Editing a minibinder against a bacterial macro domain protein

The target is a macro domain-containing protein from Arsenophonus apicola.

Target sequence: MHKRIMMKKGDIIHLPVDAIVNAARASLRPGGGVSGAIHRAAGPKLKKLCQQQRHQQGSCQTGRAVITDAGNLPSRKVIHAVGPVWWWGWRATLKQSQLACAYQNSLLLAVEHGLQTIAFPAISTGHYHFPRVLAARIAITTVRDFLKSNHVISQVIFVCFKEKDAAIYRAALDFYLIGENDL

Starting binder, 65 residues: DEKFIDADDLLDLVMMMTKDYMKAHDPNDPKMIALMAKLEKIYNAGTADKKIVTALYKEFKELIQ

The predicted pose of the binder on its target:
């Protein structure tokens, strides 16, 4: 049993963690799926914070992340991470690296802001079409490797809305965390 | 858990796990090579049967125990 990495089936908007991660667009404008749910639950203050971020820093490039306050969400912060769009395996190595970077940069922002508990949705597997099994492997192994060298983050939660995705994450966590007794 | 994963996703999962396991332990394990050959045959045929893929997933899990 692992204490620092877990998954939950549910809705990320209810988690009272230090930060939830939004599967964001480069423009930081509200979208569909989990991004839409986060913006609706956070209220209009989140949209204003994203507008301010966009005016000050421009769009958020693929593989990068930015941080805002969370509006009406129970979390302290929202980390807006931009994953790649999957094009039928076109440039698959780059896309895999960009997805890993989205997770890495989210965790680095969390550490930089003194945040210890972080929840991730599935990034890039909705409208961005990243193959969900490959995305799960990248998410899990990237977080695993980060936590092995960083002891400030006390917990990462993968939040899966649908049972199908939860089943994939449970199977992948069970396999990819074999031998990781300190996590 | 595998009952909630469709046949195509489960095939992807087992193939990916088998490749990663072989790389980390023994790329020449004859039982893993045989398992991978069965998985590749299903993948190349383009028709993943849920019952067959589930059985291969269970075989994989037994082999790594």
């Amino acid at each position: 049993m692992h204490k620092r990495i877990m998954m939950k089936k549910g809705d990320i908007i209810h988690l009272p963690v230090d930060a939830i991660v939004n599967a964001a667009r480069a423009s930081l404008r509200p979208g569909g799926g989990v991004s839409g749910a986060i913006h609706r639950a956070a209220g209009p203050k989140l949209k204003k914070l994203c507008q301010q971020q966009r005016h000050q820093q421009g769009s958020c490039q693929t593989g990068r992340a930015v941080i805002t306050d969370a509006g009406n969400l129970p979390s302290r912060k929202v980390i807006h991470a931009v994953g790649p769009v999957w094009w039928w395996g076109w440039r698959a190595t780059l896309k895999q690296s960009q997805l890993a970077c989205a997770y890495q940069n989210s965790l680095l922002l969390a550490v930089e802001h003194g945040l210890q508990t972080i929840a991730f949705p599935a990034i890039s597997t909705g409208h961005y079409h990243f193959p969900r099994v490959l995305a799960a492997r990248i998410a899990i192994t990237t977080v695993r490797d980060f936590l092995k060298s960083n002891h400030v983050i006390s917990q990462v939660i993968f939040v899966c809305f649908k049972e199908k995705d939860a089943a994939i994450y449970r199977a992948a966590l069970d396999f990819y965390l074999i031998g990781e007794n300190d996590l | 858990d595998e009952k909630f994963i469709d046949a195509d996703d489960l095939l992807d999962l087992v193939m990916m796990m088998t490749k990663d396991y072989m790389k980390a332990h023994d790329p020449n394990d004859p039982k893993m090579i045989a398992l991978m050959a069965k998985l590749e045959k299903i993948y190349n045929a383009g028709t993943a049967d849920k019952k067959i893929v589930t059985a291969l997933y269970k075989e994989f899990k037994e082999l790594i125990q």

The site is mostly helical and spans two stretches of the target, R132 to R137 and E163 to I178. It offers nonpolar side chains such as V133, I168 and F175, along with charged ones such as R132, R137, E163 and K164. The binder meets it with an opening loop, helix 1 and the end of helix 3. All structures and outcomes here are computed predictions of interface quality, untested by experiment.

1. The first candidate makes the edits D6E and K31A. In the starting design, the binder's loop residue D6 forms a salt bridge with target K164, while K31 in helix 2 has no lasting contact with the target. The pair is expected to help, and both edits are carried forward. E6 keeps the salt bridge, A31 stays off the interface, and binder D1 now lies near the like-charged target D174. The longer glutamate may reach the lysine more comfortably, and alanine suits a helix, but their contributions cannot be separated.

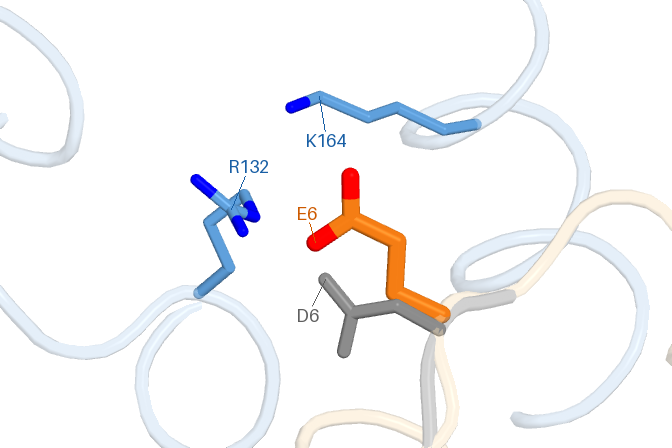
D6E beside target R132 and K164, with the old side chain in gray, the new one in orange and target residues in blue. Here and below, any dashes link polar atoms that lie close in one sampled model; the description keeps to bonds found in a majority of the models.

2. Next come D9E and F60W. D9 in helix 1 pairs with target R132 and rests against V133 and I168, while F60 in helix 3 touches target F175. Compared with the best design so far, this is expected to hurt badly, and the candidate is dropped. No reliable bound arrangement emerges. Both edits add size while keeping the chemical class, so crowding at either position is a possible cause.

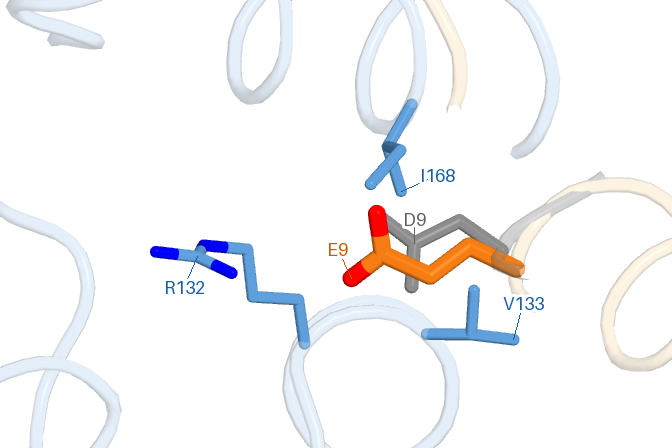
D9E with target R132, V133 and I168.

3. This candidate combines F4H and T18V. The loop's F4 lies against target E163, and T18 in helix 1 makes no regular target contact. The edits are expected to hurt, so neither is kept. H4 still touches E163, but the salt bridge between binder E6 and target K164 disappears. A more polar ring may shift the loop, though valine, a modest helix former, could also be responsible.

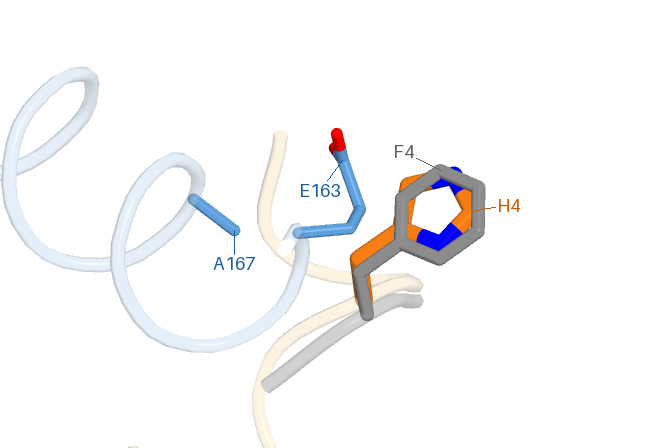
F4H near target E163 and A167.

4. E6R is tried with M17E. Binder E6 pairs with target K164, and M17 in helix 1 sits against target A171 and F175. A large loss in predicted binding rules this candidate out. The binder cannot be placed with confidence, so its new contacts are unknown. Either edit could do harm: arginine brings a positive charge toward a lysine, and glutamate puts a negative one against a nonpolar patch.

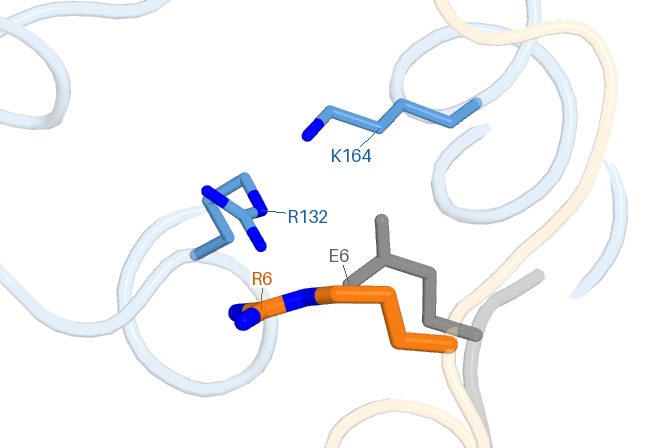
E6R laid onto the earlier design's pose, with target R132 and K164.

5. The next edits are M17N and I64M. Both old residues touch target F175, I64 from the end of helix 3, and M17 also reaches target A171. Together they are expected to hurt and are set aside. N17 keeps F175 but loses A171, and binder M16 loses target Y176. Meanwhile M64 adds target I178, and binder D20 gains contact with F175. These additions may fail to make up for a short, polar asparagine on a hydrophobic surface.

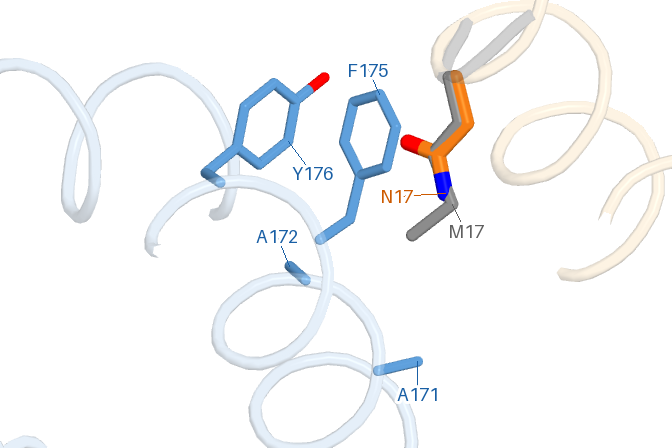
M17N among target A171, A172, F175 and Y176.

6. D12N is made alone, at a helix 1 position that leans on target V133. It is expected to help and joins the best design so far. N12 touches the same valine, and binder D1 is no longer close to the negative charge of target D174. Easing that repulsion, or having a neutral amide beside the valine, may be useful in this particular sequence, although the contact at position 12 itself is unchanged.

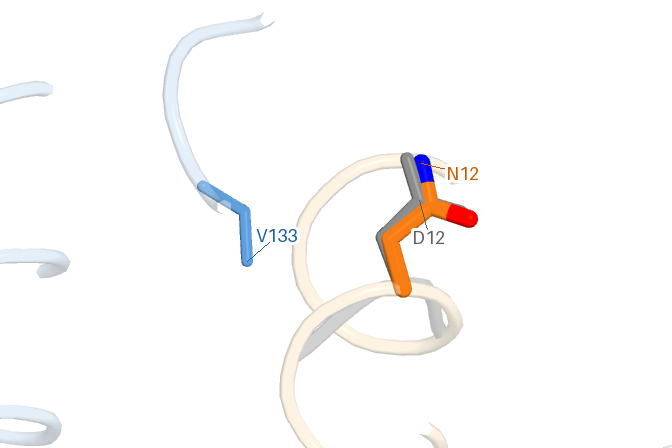
D12N beside target V133.

7. Two aromatic residues enter helix 1 with D9F and M16Y. D9 bridges to target R132 and touches V133 and I168, while M16 spans target V133, L134, R137 and Y176. The candidate is expected to hurt greatly and is discarded. F9 retains the nonpolar contacts but cannot form the salt bridge, Y16 loses Y176, and binder F4 leaves target E163. The missing charge pair and a rigid ring in place of flexible methionine are both plausible causes.

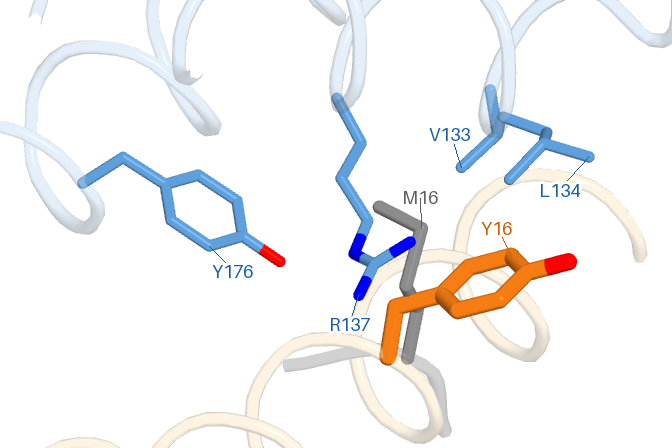
M16Y with target V133, L134, R137 and Y176.

8. Y21M alone replaces a helix 1 tyrosine that lies against target F175. Predicted binding falls sharply, so Y21 stays. The variant has no dependable docked position. Because this is a single edit, the loss belongs to position 21, and it suggests that a flexible nonpolar chain cannot stand in for tyrosine's ring, its hydroxyl or both.

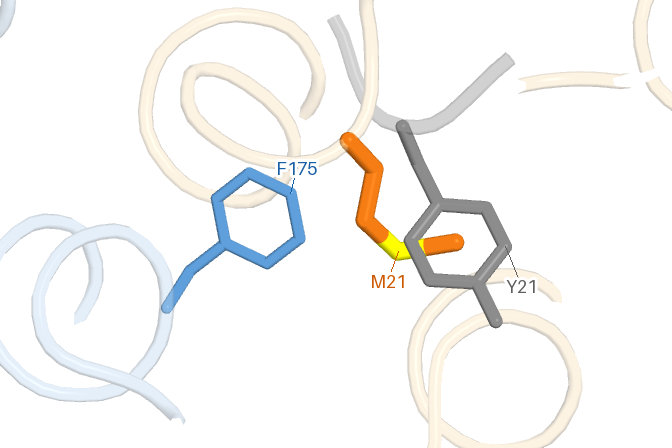
Y21M laid onto the earlier design's pose, beside target F175.

9. F4L and Y21F alter the binder residues touching target E163 and F175, respectively. This pair is expected to hurt severely and is not retained. Again the complex is too uncertain for its contacts to be read. Phenylalanine preserves the ring at position 21, so the hydroxyl may matter, but losing the ring at position 4 could equally explain the result.

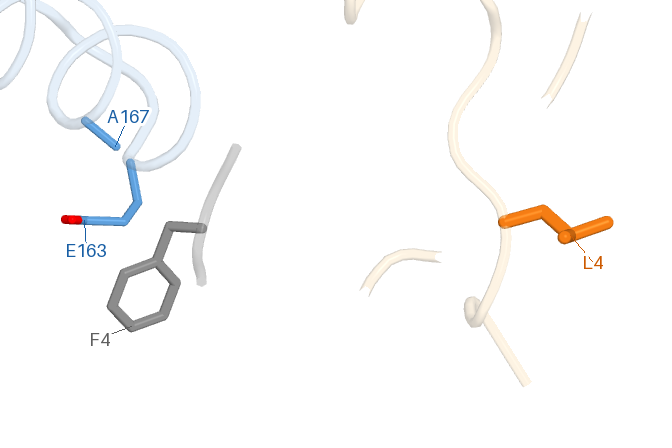
F4L laid onto the earlier design's pose, with target E163 and A167.

10. The following candidate carries D20A and F60S. D20 in helix 1 forms a salt bridge with target R137 and both touches and hydrogen-bonds to Y176, while F60 meets target F175. The expected harm is large, and both old residues remain. No convincing binding mode is found. Alanine can make neither of aspartate's polar interactions, and serine offers little surface to an aromatic ring, so either loss might be enough.

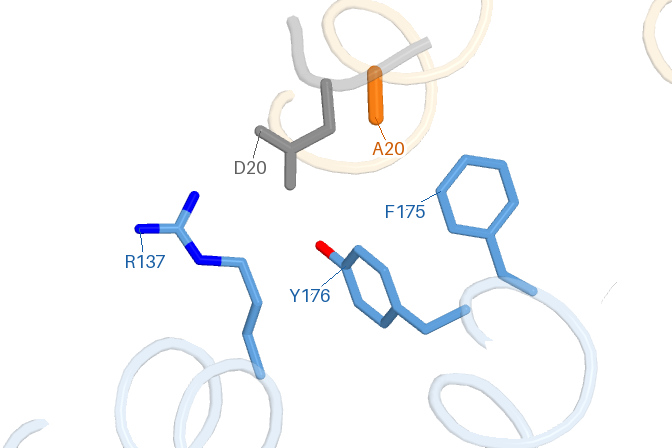
D20A with target R137, F175 and Y176.

11. M17L is tested by itself. In the best design so far, M17 contacts target A171, F175 and Y176. The edit is expected to hurt, and methionine is kept. L17 holds on to the two aromatic residues but misses A171, and binder D9 loses target V133. Asparagine also missed A171, which suggests that this position needs methionine's unbranched reach as well as its nonpolar character.

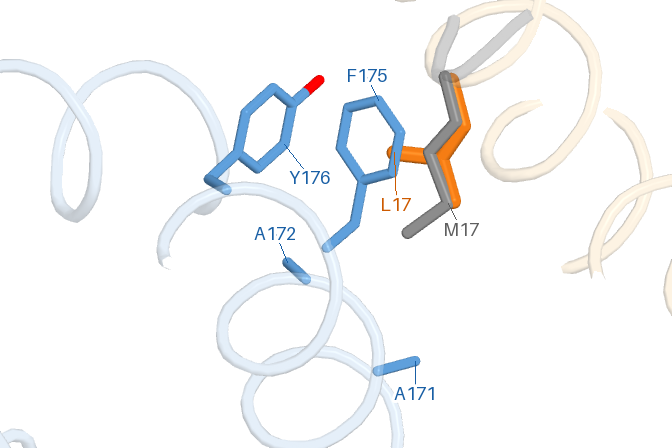
M17L among target A171, A172, F175 and Y176.

12. I33K changes a helix 2 residue with no sustained target contact. It is expected to help and is carried forward. K33 does not engage the target either, so the contacts do not explain the gain. Lysine may suit an exposed part of the binder better than isoleucine does.

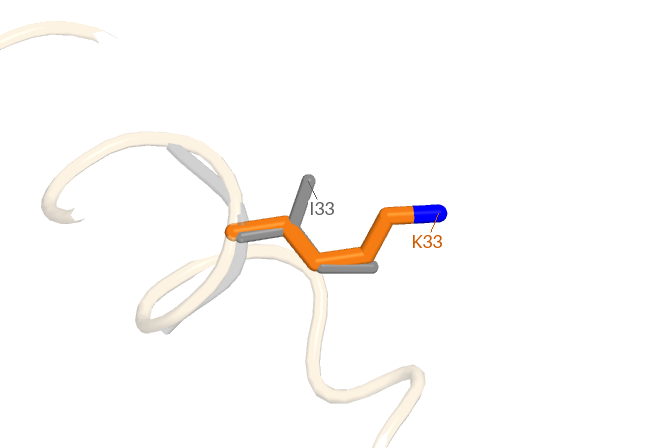
I33K, with no target residue near enough to be drawn.

13. F4K puts a positive charge where the loop's phenylalanine rests on target E163. It is expected to make little difference, and F4 stays. K4 keeps the contact and adds a salt bridge to E163, but binder E6 loses its bridge to target K164, and D1 no longer rests against target R170. The gain and the losses appear to cancel.

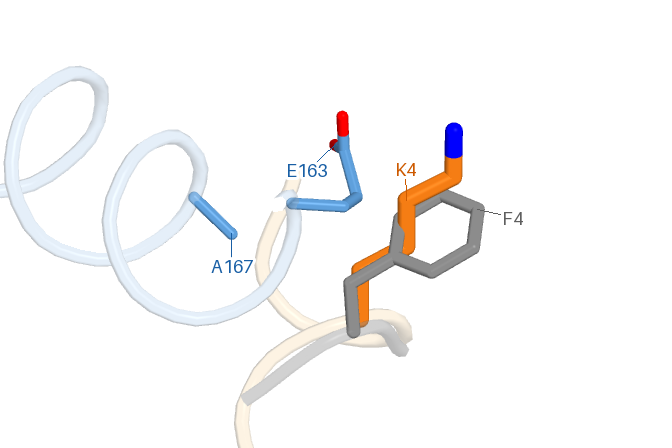
F4K near target E163 and A167.

14. N12D and Y43K are made together. The first restores aspartate where N12 touches target V133, and the second replaces a helix 2 tyrosine with no stable target contact. The combination is expected to help, and both edits are adopted. D12 still touches V133 and K43 stays off the interface, leaving no explanation in the contacts. Since asparagine was favored earlier, Y43K may be supplying the gain, or the added lysines may make an acid more acceptable. Neither idea is tested separately.

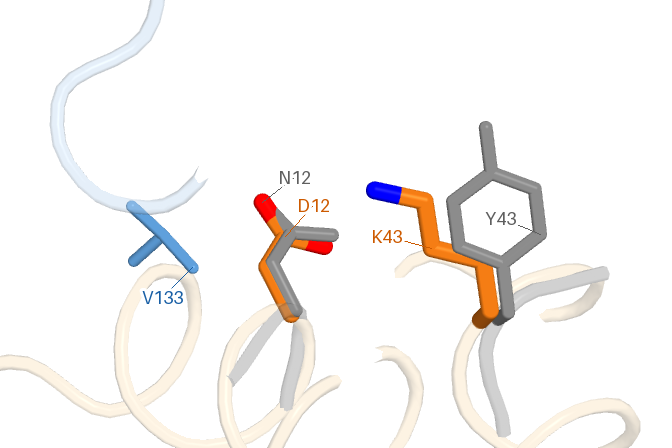
The N12D and Y43K candidate, with target V133.

15. E6W is paired with F60L. Binder E6 bridges to target K164, and F60 lies against target F175. These edits are expected to hurt and are left out. W6 only grazes K164, and L60 hardly reaches F175. Binder D9 also loses its bridge to target R132, and M16 loses target Y176. Loosening two separate parts of the interface may disturb the contacts between them.

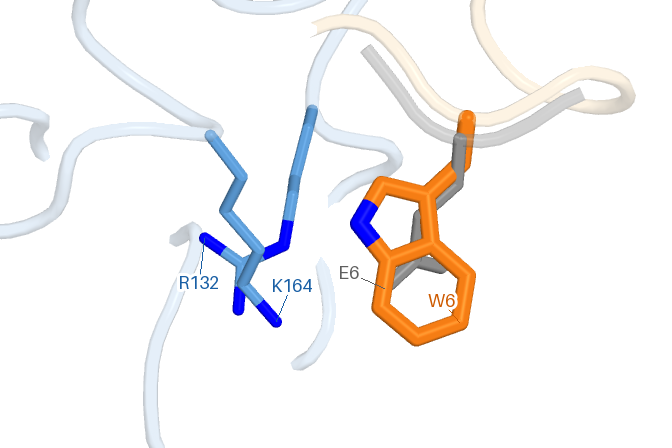
E6W beside target R132 and K164.

The best design overall is candidate 14, which differs from the start by D6E, K31A, I33K and Y43K, with position 12 back at aspartate. It is predicted to bind far better than the starting design, and its interface is modelled with confidence.

Final sequence: DEKFIEADDLLDLVMMMTKDYMKAHDPNDPAMKALMAKLEKIKNAGTADKKIVTALYKEFKELIQ

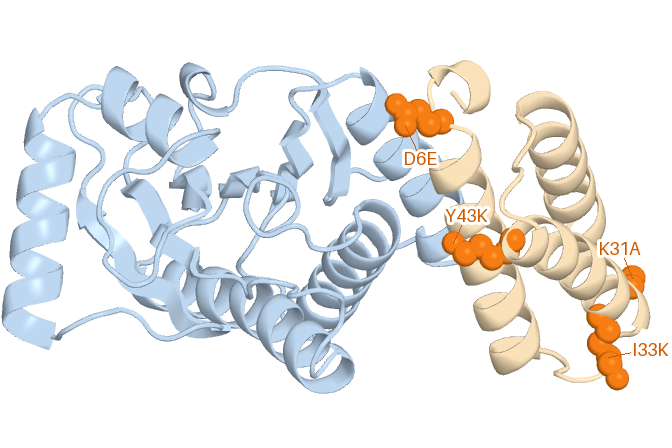
The final complex, with the target in pale blue, the binder in pale orange and side chains that differ from the start as orange spheres.

The predictions favor a binder that covers the target's nonpolar surface with closely fitted side chains. Binder M16 spans target V133, L134, R137 and Y176, M17 reaches A171 and F175, and Y21, F60 and I64 also gather around F175. Single edits support methionine at 17 and tyrosine at 21 most directly, while the case for M16 and F60 rests on paired edits. Binder I5 and L13 add nonpolar contacts but are never varied.

Around this patch, the favored designs place acids opposite the target's basic residues: binder D1 with R170, E6 with K164, D9 with R132 and D20 with R137. Position 4 accepts phenylalanine or lysine about equally. Candidates that replace the acids at 6, 9 or 20 with other chemistry, or resize residues 9 or 60, fare worse, though always alongside a second edit. Even mild substitutions in the nonpolar patch are best avoided. The predictions instead favor preserving that patch, with alanine and lysines on helix 2, where three of the four lasting edits sit without any steady contact with the target.